# Fitting a nanobody to an excisionase family protein

We begin with a nanobody of 113 residues, modelled with all three of its CDR loops against an excisionase family DNA binding protein from Micrococcales. Every structure and binding change here is a computational prediction, not an observation.

Target sequence: MTQDAVEALLADQPDIMTPQEVADLLRVSHHTIARWRRDGRLRAFDMGRTVRIRKEDLRELLQAAYGQPPKGDDET

Starting nanobody: DVQLQASGGGSVQAGGSLRLSCVASQNISDIILMGWYRQVPGSQRERVALILVRIEEYAGSVEGRFTISRDNAKNSIYLQMNNLKPEDSAVYYCRAVDFKEYWGQGTQVTVSS

The predicted pose of the binder on its target:
Amino acid sequence: MTQDAVEALLADQPDIMTPQEVADLLRVSHHTIARWRRDGRLRAFDMGRTVRIRKEDLRELLQAAYGQPPKGDDET
Amino acid sequence: DVQLQASGGGSVQAGGSLRLSCVASQNISDIILMGWYRQVPGSQRERVALILVRIEEYAGSVEGRFTISRDNAKNSIYLQMNNLKPEDSAVYYCRAVDFKEYWGQGTQVTVSS
Repeated sequence: MTQDAVEALLADQPDIMTPQEVADLLRVSHHTIARWRRDGRLRAFDMGRTVRIRKEDLRELLQAAYGQPPKGDDET
Repeated sequence: DVQLQASGGGSVQAGGSLRLSCVASQNISDIILMGWYRQVPGSQRERVALILVRIEEYAGSVEGRFTISRDNAKNSIYLQMNNLKPEDSAVYYCRAVDFKEYWGQGTQVTVSS
């Protein structure tokens, strides 16, 4: 059920990525990644003094954008 | 909310070409996924072509004949449809996903044999 395009995009990526690595992968600016984090669209965590992004959280964002059936229509 | 307007449909004989356009009401540079779907009355809306970031994906029935593209400067996506067949007749809808999914109103494509 997972979209092949999402898996193709993520296939060679490590489980933990930097914001710059994500920006490069998605062909968006680093500012866009920062905005997505601020807006709650993309989860991130601190590792020492640096920010990291889990590939599984990136996959979730991409799968939602790719148009998988809505998981729910709640208004949270 | 993103507003999408699809245009470019019409009637064409088999073997012909059409170019569909979809114009967004706001900047699409942050939109990760955009694409085209089509629907024949009484059937489910089916995927025709998508762009996920830079990865293009096509339905098998249109691969090699249709080309999706985006132009962020014009806030638009396009579907170039070549070698059209009667089975391509449908209402074509553009789609964009930015946290929520948004759909255009659709544009009719009719291919006569």

Numbering runs sequentially along each chain and follows no antibody scheme. In the binder's CDR1, Asp30 hydrogen-bonds to target Thr32, Ile32 rests on target Trp36, and Leu33 covers target Ala65 and Tyr66. In CDR2, Leu50, Leu52, Val53 and Ile55 spread over a largely nonpolar surface that includes target Ala5, Val6, Leu9 and Tyr66. In CDR3, Val97 meets target Ala65, and Phe99 leans on target Arg41. This design is our first lead, and every mutation is made in the binder.

## Trial 1

We put valine in place of Ser29, which grazes target Val28, and glycine in place of Asp30, which hydrogen-bonds to target Thr32. Predicted affinity falls, and the variant has no reliable pose. Losing that bond may matter, but we cannot separate the mutations.

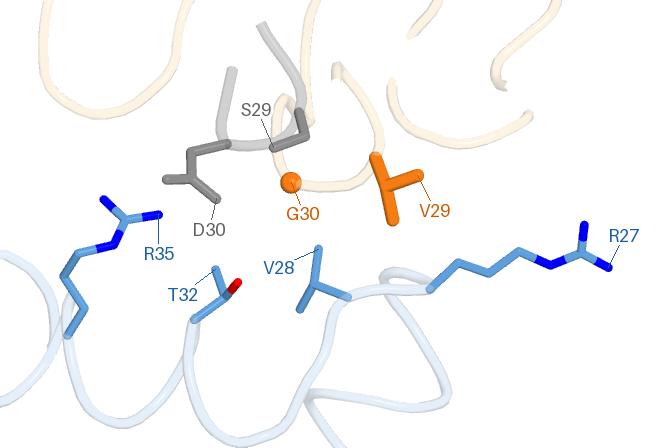
Valine in place of Ser29 and glycine in place of Asp30, with old side chains gray, new ones orange, and target Arg27, Val28, Thr32 and Arg35 blue. Each close-up shows one of several predicted models, with close polar atoms joined by dashes; the text goes by what most predictions agree on, which may be fewer bonds.

## Trial 2

Now take methionine in place of Leu52, which touches target Ala5, Val6 and Tyr66, and glutamate in place of Arg54, which lies against target Arg27. The pair ranks lower, and its placement is uncertain. Glutamate should relieve a repulsion between arginines, so any such benefit is apparently outweighed.

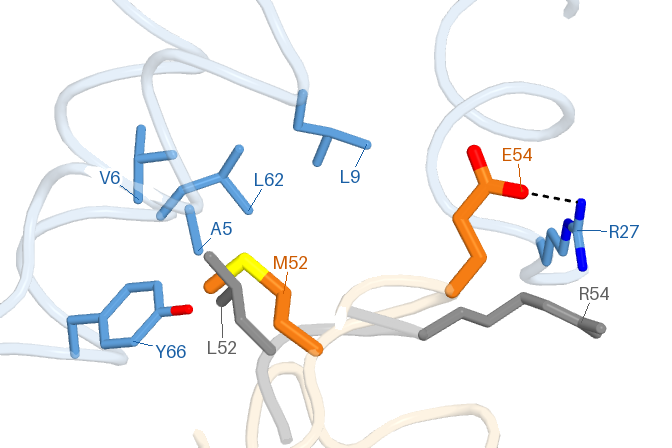
Methionine in place of Leu52 and glutamate in place of Arg54, with target Ala5, Val6, Arg27 and Tyr66.

## Trial 3

Here we try arginine in place of Asp30, the partner of target Thr32. The variant is predicted to bind more weakly. No dependable pose emerges, though a positive charge near target Arg35 could be unwelcome in this design.

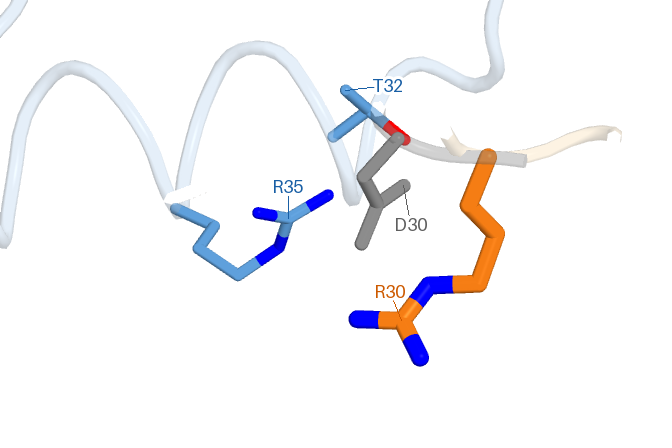
Arginine in place of Asp30, with target Thr32 and Arg35.

## Trial 4

Next comes glycine in place of Leu52, over target Ala5, Val6 and Tyr66. Predicted affinity is lower, so the starting design remains the current lead. The new contacts are uncertain, but removing the side chain probably leaves that nonpolar patch uncovered.

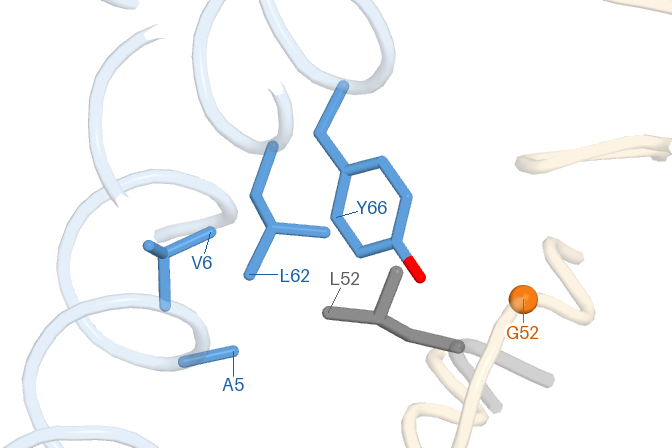
Glycine in place of Leu52, with target Ala5, Val6, Leu62 and Tyr66.

## Trial 5

We put valine in place of Ile55, which touches target Ala5 and Leu9, and glutamine in place of Glu101, which has no lasting contact. Predicted affinity rises, and both mutations enter the current lead.

Val55 keeps those partners and adds target Ala8. Gln101 brushes target Gln68 and Pro70, while the binder's framework residues Tyr37 and Trp103 settle against that proline. The broader interface may explain the gain, though neither mutation can claim it alone.

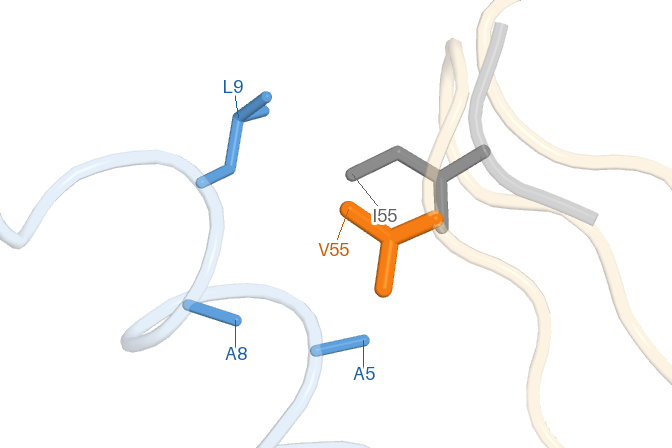
Valine in place of Ile55, with target Ala5, Ala8 and Leu9.

## Trial 6

Consider alanine in place of both Leu52 and Val97. The leucine covers target Ala5, Val6 and Tyr66, and the valine meets target Ala65. This design ranks far lower and cannot be placed with confidence. Shortening both side chains plausibly costs too much hydrophobic contact.

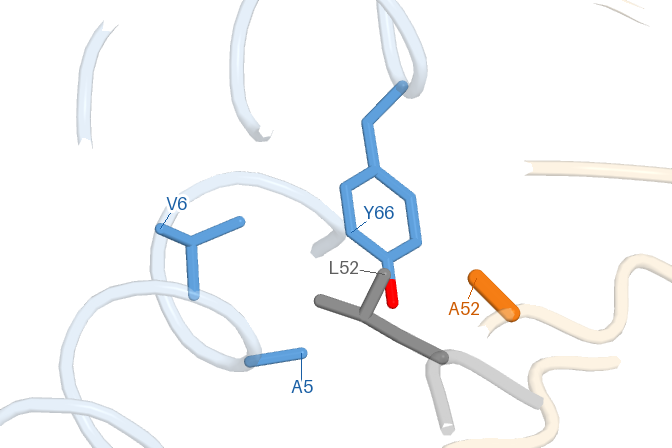
Alanine in place of Leu52, with target Ala5, Val6 and Tyr66.

## Trial 7

Next comes glycine in place of Val53, which sits against target Leu9, Leu26 and Arg27. The variant is predicted to bind far more tightly and becomes the current lead.

Gly53 only skims that patch, but CDR1 rearranges. Binder Ser29 now rests on target Val28, forms a backbone-to-backbone hydrogen bond with the target's own Ser29, and bonds through its backbone to target Thr32. Meanwhile, binder Asp30 lets go of target Val28 and Ser29, and binder Arg54 loses its bond to target Leu25. Removing bulk, or freeing the backbone, probably lets the loops seat better.

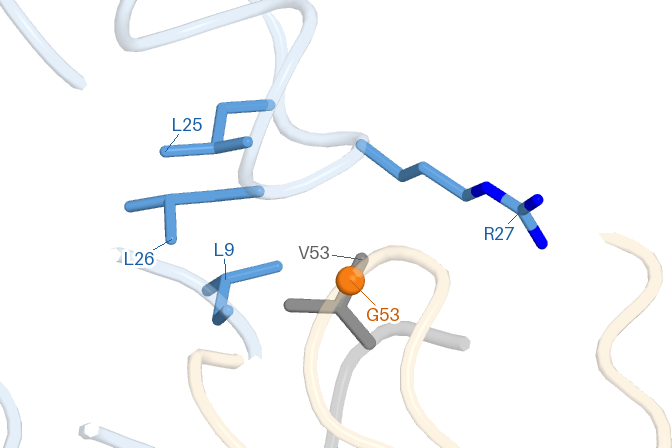
Glycine in place of Val53, with target Leu9, Leu25, Leu26 and Arg27.

## Trial 8

We try tyrosine in place of Arg54, which grazes the surface around target Arg27, and glutamine in place of Glu57, which hydrogen-bonds to target Tyr66 and the backbone of target Ala5. Predicted affinity falls.

Tyr54 makes only glancing contact, and Gln57 touches target Asp4 and Ala5 without either bond. Among other losses, the salt bridge from binder Asp30 to target Arg35 breaks. The missing polar contacts are a plausible cause.

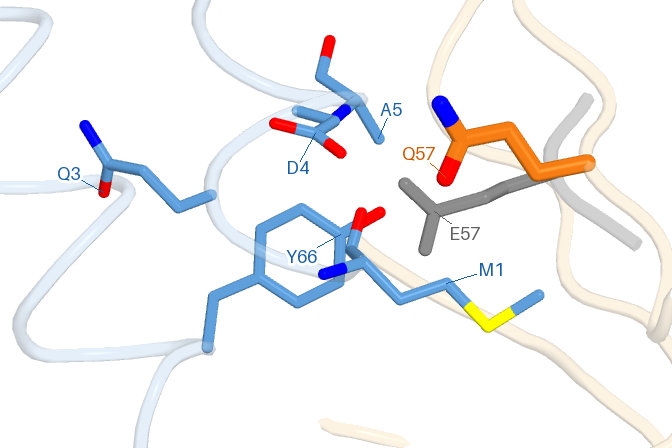
Glutamine in place of Glu57, with target Asp4, Ala5 and Tyr66.

## Trial 9

Now we combine arginine in place of Asp30 with tyrosine in place of Arg54. The aspartate bonds to target Thr32 and pairs with target Arg35, while Arg54 brushes target Arg27. The combination ranks higher, and we carry both forward.

Tyr54 lies against target Arg27, which also gains a backbone hydrogen bond with binder Arg70. Arg30 sits near the like charge of target Arg35, hardly an obvious benefit. Since Arg30 alone ranks lower in trial 3, tyrosine may be the helpful change, but the surrounding design differs, so we cannot be sure.

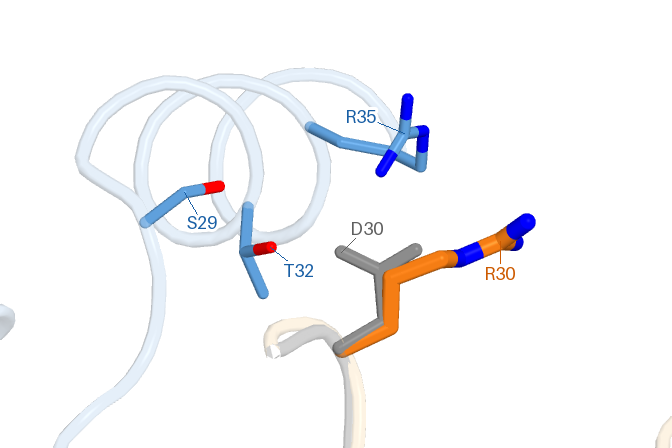
Arginine in place of Asp30, with target Ser29, Thr32 and Arg35.

## Trial 10

We put arginine in place of Ser29, whose backbone bonds to target Ser29 and Thr32, and leucine in place of Glu57, which bonds to target Ala5 and Tyr66. Predicted affinity falls sharply. Arg29 preserves the backbone bonds, whereas Leu57 merely touches target Ala5. That points toward the loss of glutamate, whose hydrogen bonds a leucine side chain cannot make.

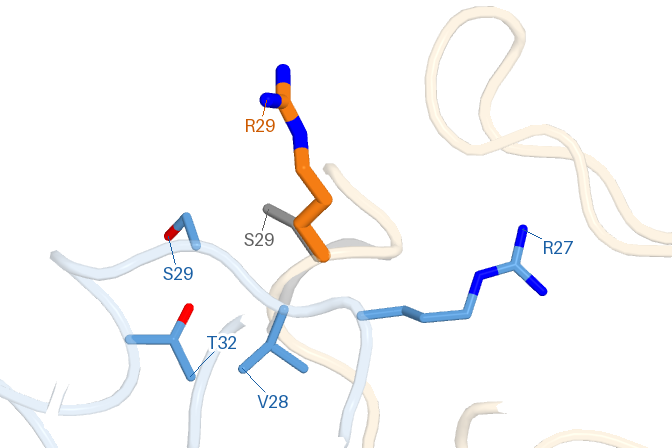
Arginine in place of binder Ser29, with target Val28, Ser29 and Thr32.

## Trial 11

Take tyrosine in place of Ile32, nestled among target Trp36, Leu61 and Ala65, and leucine in place of Gln101, which now touches target Pro70 and bonds to the backbone of target Pro69 and Lys71. The design is predicted to bind far more weakly.

Tyr32 trades target Leu61 for Leu26 and Leu62, Leu101 loses the bonds, and binder Trp103 leaves the proline. Either an oversized ring or a looser hold on the target's tail could be responsible.

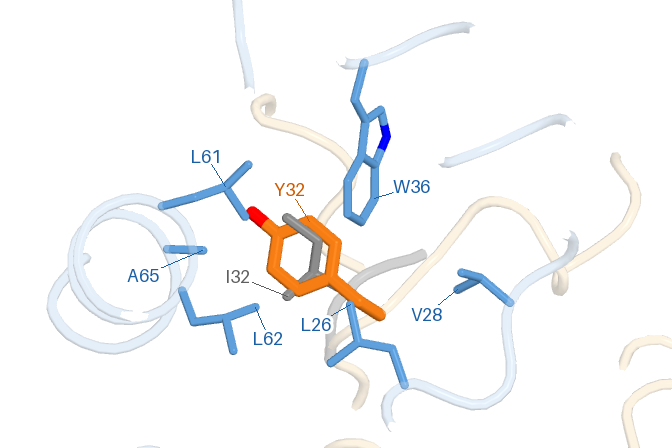
Tyrosine in place of Ile32, with target Leu26, Trp36, Leu61, Leu62 and Ala65.

## Trial 12

Here we try leucine in place of Ile28, which has no lasting target contact. Predicted affinity is about the same, and the current lead keeps isoleucine. Leu28 just grazes target Arg27, and contacts elsewhere are both gained and lost. The position seems peripheral enough to tolerate a similar side chain.

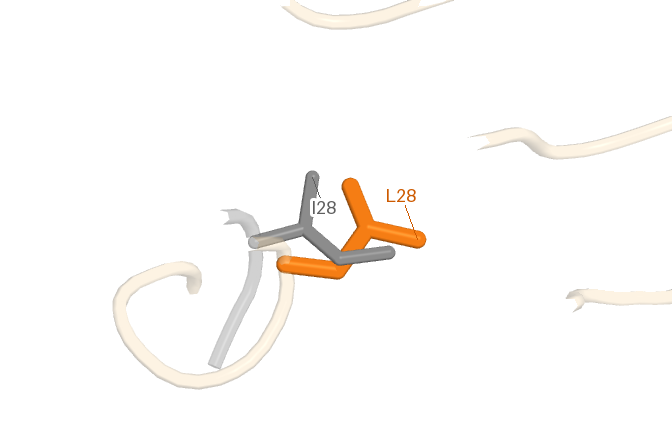
Leucine in place of Ile28, with no target residue near enough to draw.

## Trial 13

Now take isoleucine in place of Leu52, currently on target Ala5, Val6 and Leu9, and asparagine in place of Arg95, which hydrogen-bonds to the backbone of target Gln68. Predicted affinity is far lower.

Ile52 loses target Val6, Asn95 makes no lasting contact, and binder Gln101 releases target Pro70 and Lys71. Asparagine is probably too short to anchor the tail, and isoleucine's different branching may add to the cost.

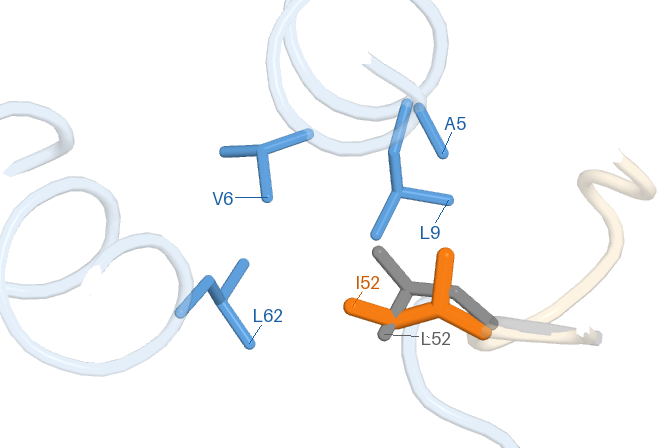
Isoleucine in place of Leu52, with target Ala5, Val6 and Leu9.

## Trial 14

We put asparagine in place of Ile32, which contacts target Trp36, Leu61 and Ala65, and serine in place of Asp98, which skims target Ala65 and Gln68. The pair ranks far lower, with no trustworthy pose. A polar amide likely suits the nonpolar site poorly, although the serine may contribute.

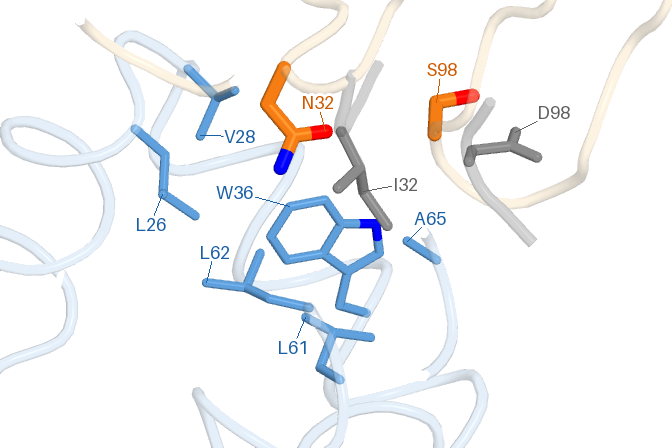
Asparagine in place of Ile32 and serine in place of Asp98, with target Trp36, Leu61 and Ala65.

## Trial 15

Consider threonine in place of Ile32, at the same site by target Trp36, and aspartate in place of Val55, which covers target Ala5, Ala8 and Leu9. Predicted affinity falls steeply, and the new contacts are uncertain. Both mutations bring polar groups to nonpolar surfaces, where shedding water probably goes unrewarded.

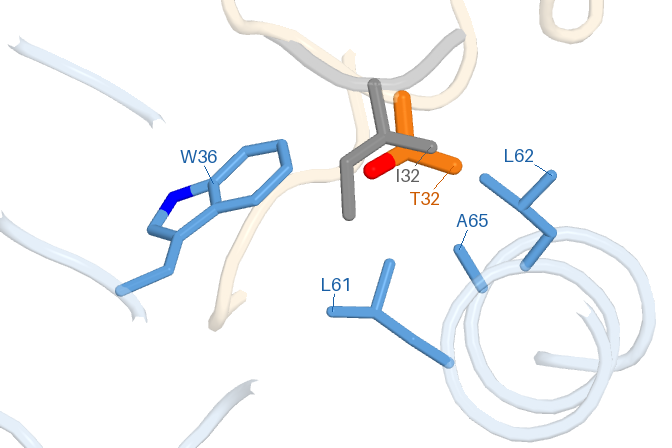
Threonine in place of Ile32, laid onto the earlier design's pose, with target Trp36, Leu61 and Ala65.

## Trial 16

Next comes tryptophan in place of Phe99, which lies against target Trp36, Arg41 and Leu61. The variant is predicted to bind more weakly. Trp99 keeps those partners and even adds a backbone hydrogen bond to target Gln68, so the contacts do not explain this result.

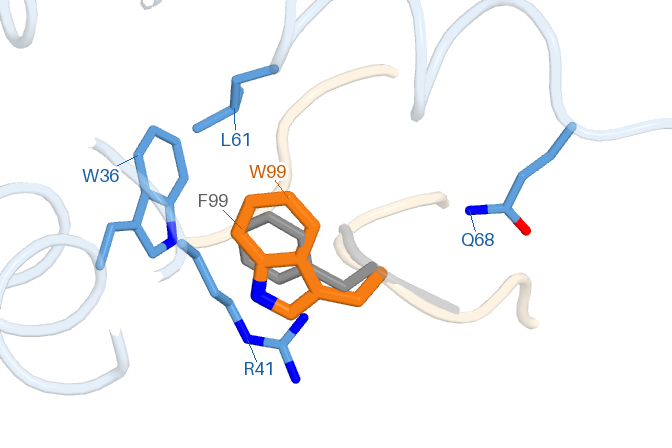
Tryptophan in place of Phe99, with target Trp36, Arg41, Leu61 and Gln68.

## Trial 17

We try leucine in place of Ile31, which grazes target Val28, and glycine in place of Lys100, which grazes target Gln68. Predicted affinity is higher, and both mutations join the current lead.

Leu31 stays marginal, but the backbones of binder Gly100 and Asp98 now hydrogen-bond to target Gln68. Glycine's flexibility may let CDR3 turn toward the tail, though the leucine is not tested separately.

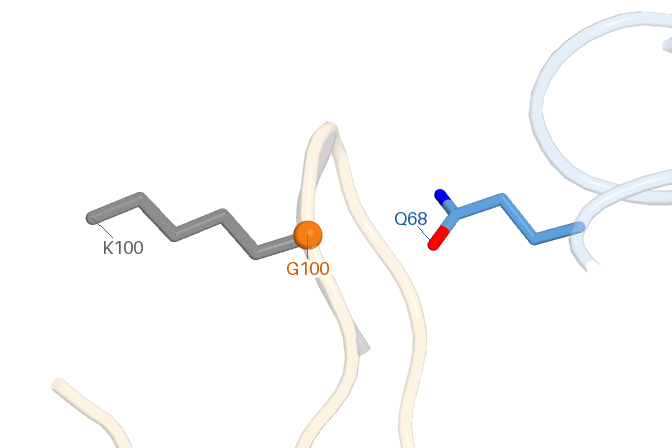
Glycine in place of Lys100, with target Gln68.

## Trial 18

Here we put glutamate in place of Arg95, which bonds to the backbone of target Gln68. The design ranks far lower. Glu95 has no lasting contact, and the bonds from binder Asp98 to target Gln68 and from binder Glu57 to target Ala5 also vanish. The position seems to need a long hydrogen-bond donor, which fits the asparagine result too.

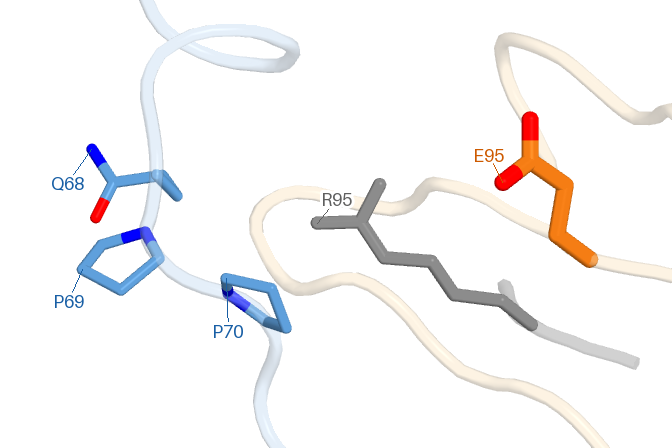
Glutamate in place of Arg95, with target Gln68, Pro69 and Pro70.

## Trial 19

Now take glutamine in place of Gly53, which skims target Leu9 and Leu25 through Arg27, and tryptophan in place of Glu57, which bonds to target Ala5 and Tyr66. Predicted affinity is far lower, and no reliable pose emerges. Renewed bulk at 53 and the missing carboxylate at 57 could each contribute.

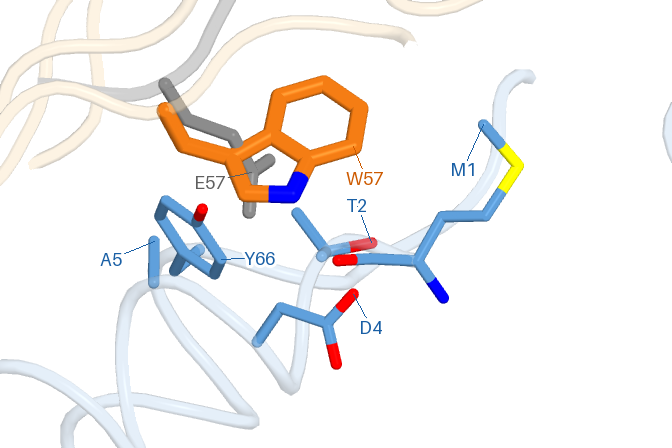
Tryptophan in place of Glu57, with target Asp4, Ala5 and Tyr66.

## The resulting design

The best design overall comes from trial 17 and ranks far higher than the start, with a confidently modelled interface. Its mutations give it Arg30, Leu31, Gly53, Tyr54, Val55, Gly100 and Gln101.

Final sequence: DVQLQASGGGSVQAGGSLRLSCVASQNISRLILMGWYRQVPGSQRERVALILGYVEEYAGSVEGRFTISRDNAKNSIYLQMNNLKPEDSAVYYCRAVDFGQYWGQGTQVTVSS

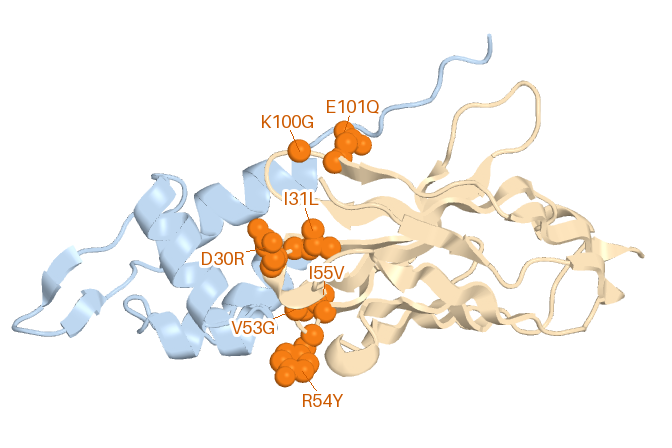
The whole final complex, with the target pale blue, the binder pale orange, and side chains that differ from the start as orange spheres.

## What this target wants from a binder

The predictions favor well-fitted hydrophobic side chains on the target's helices. Binder Ile32 and Phe99 cover target Trp36 and Leu61, binder Leu52 and Val55 cover the helix bearing target Ala5 and Leu9, and binder Leu33, Leu50 and Val97 share the patch at target Ala65 and Tyr66.

Around that core, they favor hydrogen bonds, often to the target's backbone. That means glutamate at binder position 57 for target Ala5 and Tyr66, and arginine at 95 and glutamine at 101 for the target's tail. They also favor room to settle. Glycine at binder position 53 gives the clearest predicted gain and brings the backbone of binder Ser29 onto the target, while glycine at 100 and tyrosine at 54 are supported only as parts of pairs.

The predictions argue against glutamate at binder position 95 and tryptophan at 99, and against stripping the side chain from Leu52. With less certainty, because the mutations come in pairs, they disfavor other replacements for Leu52, polar or bulky residues at 32, aspartate at 55, and giving up the carboxylate at 57.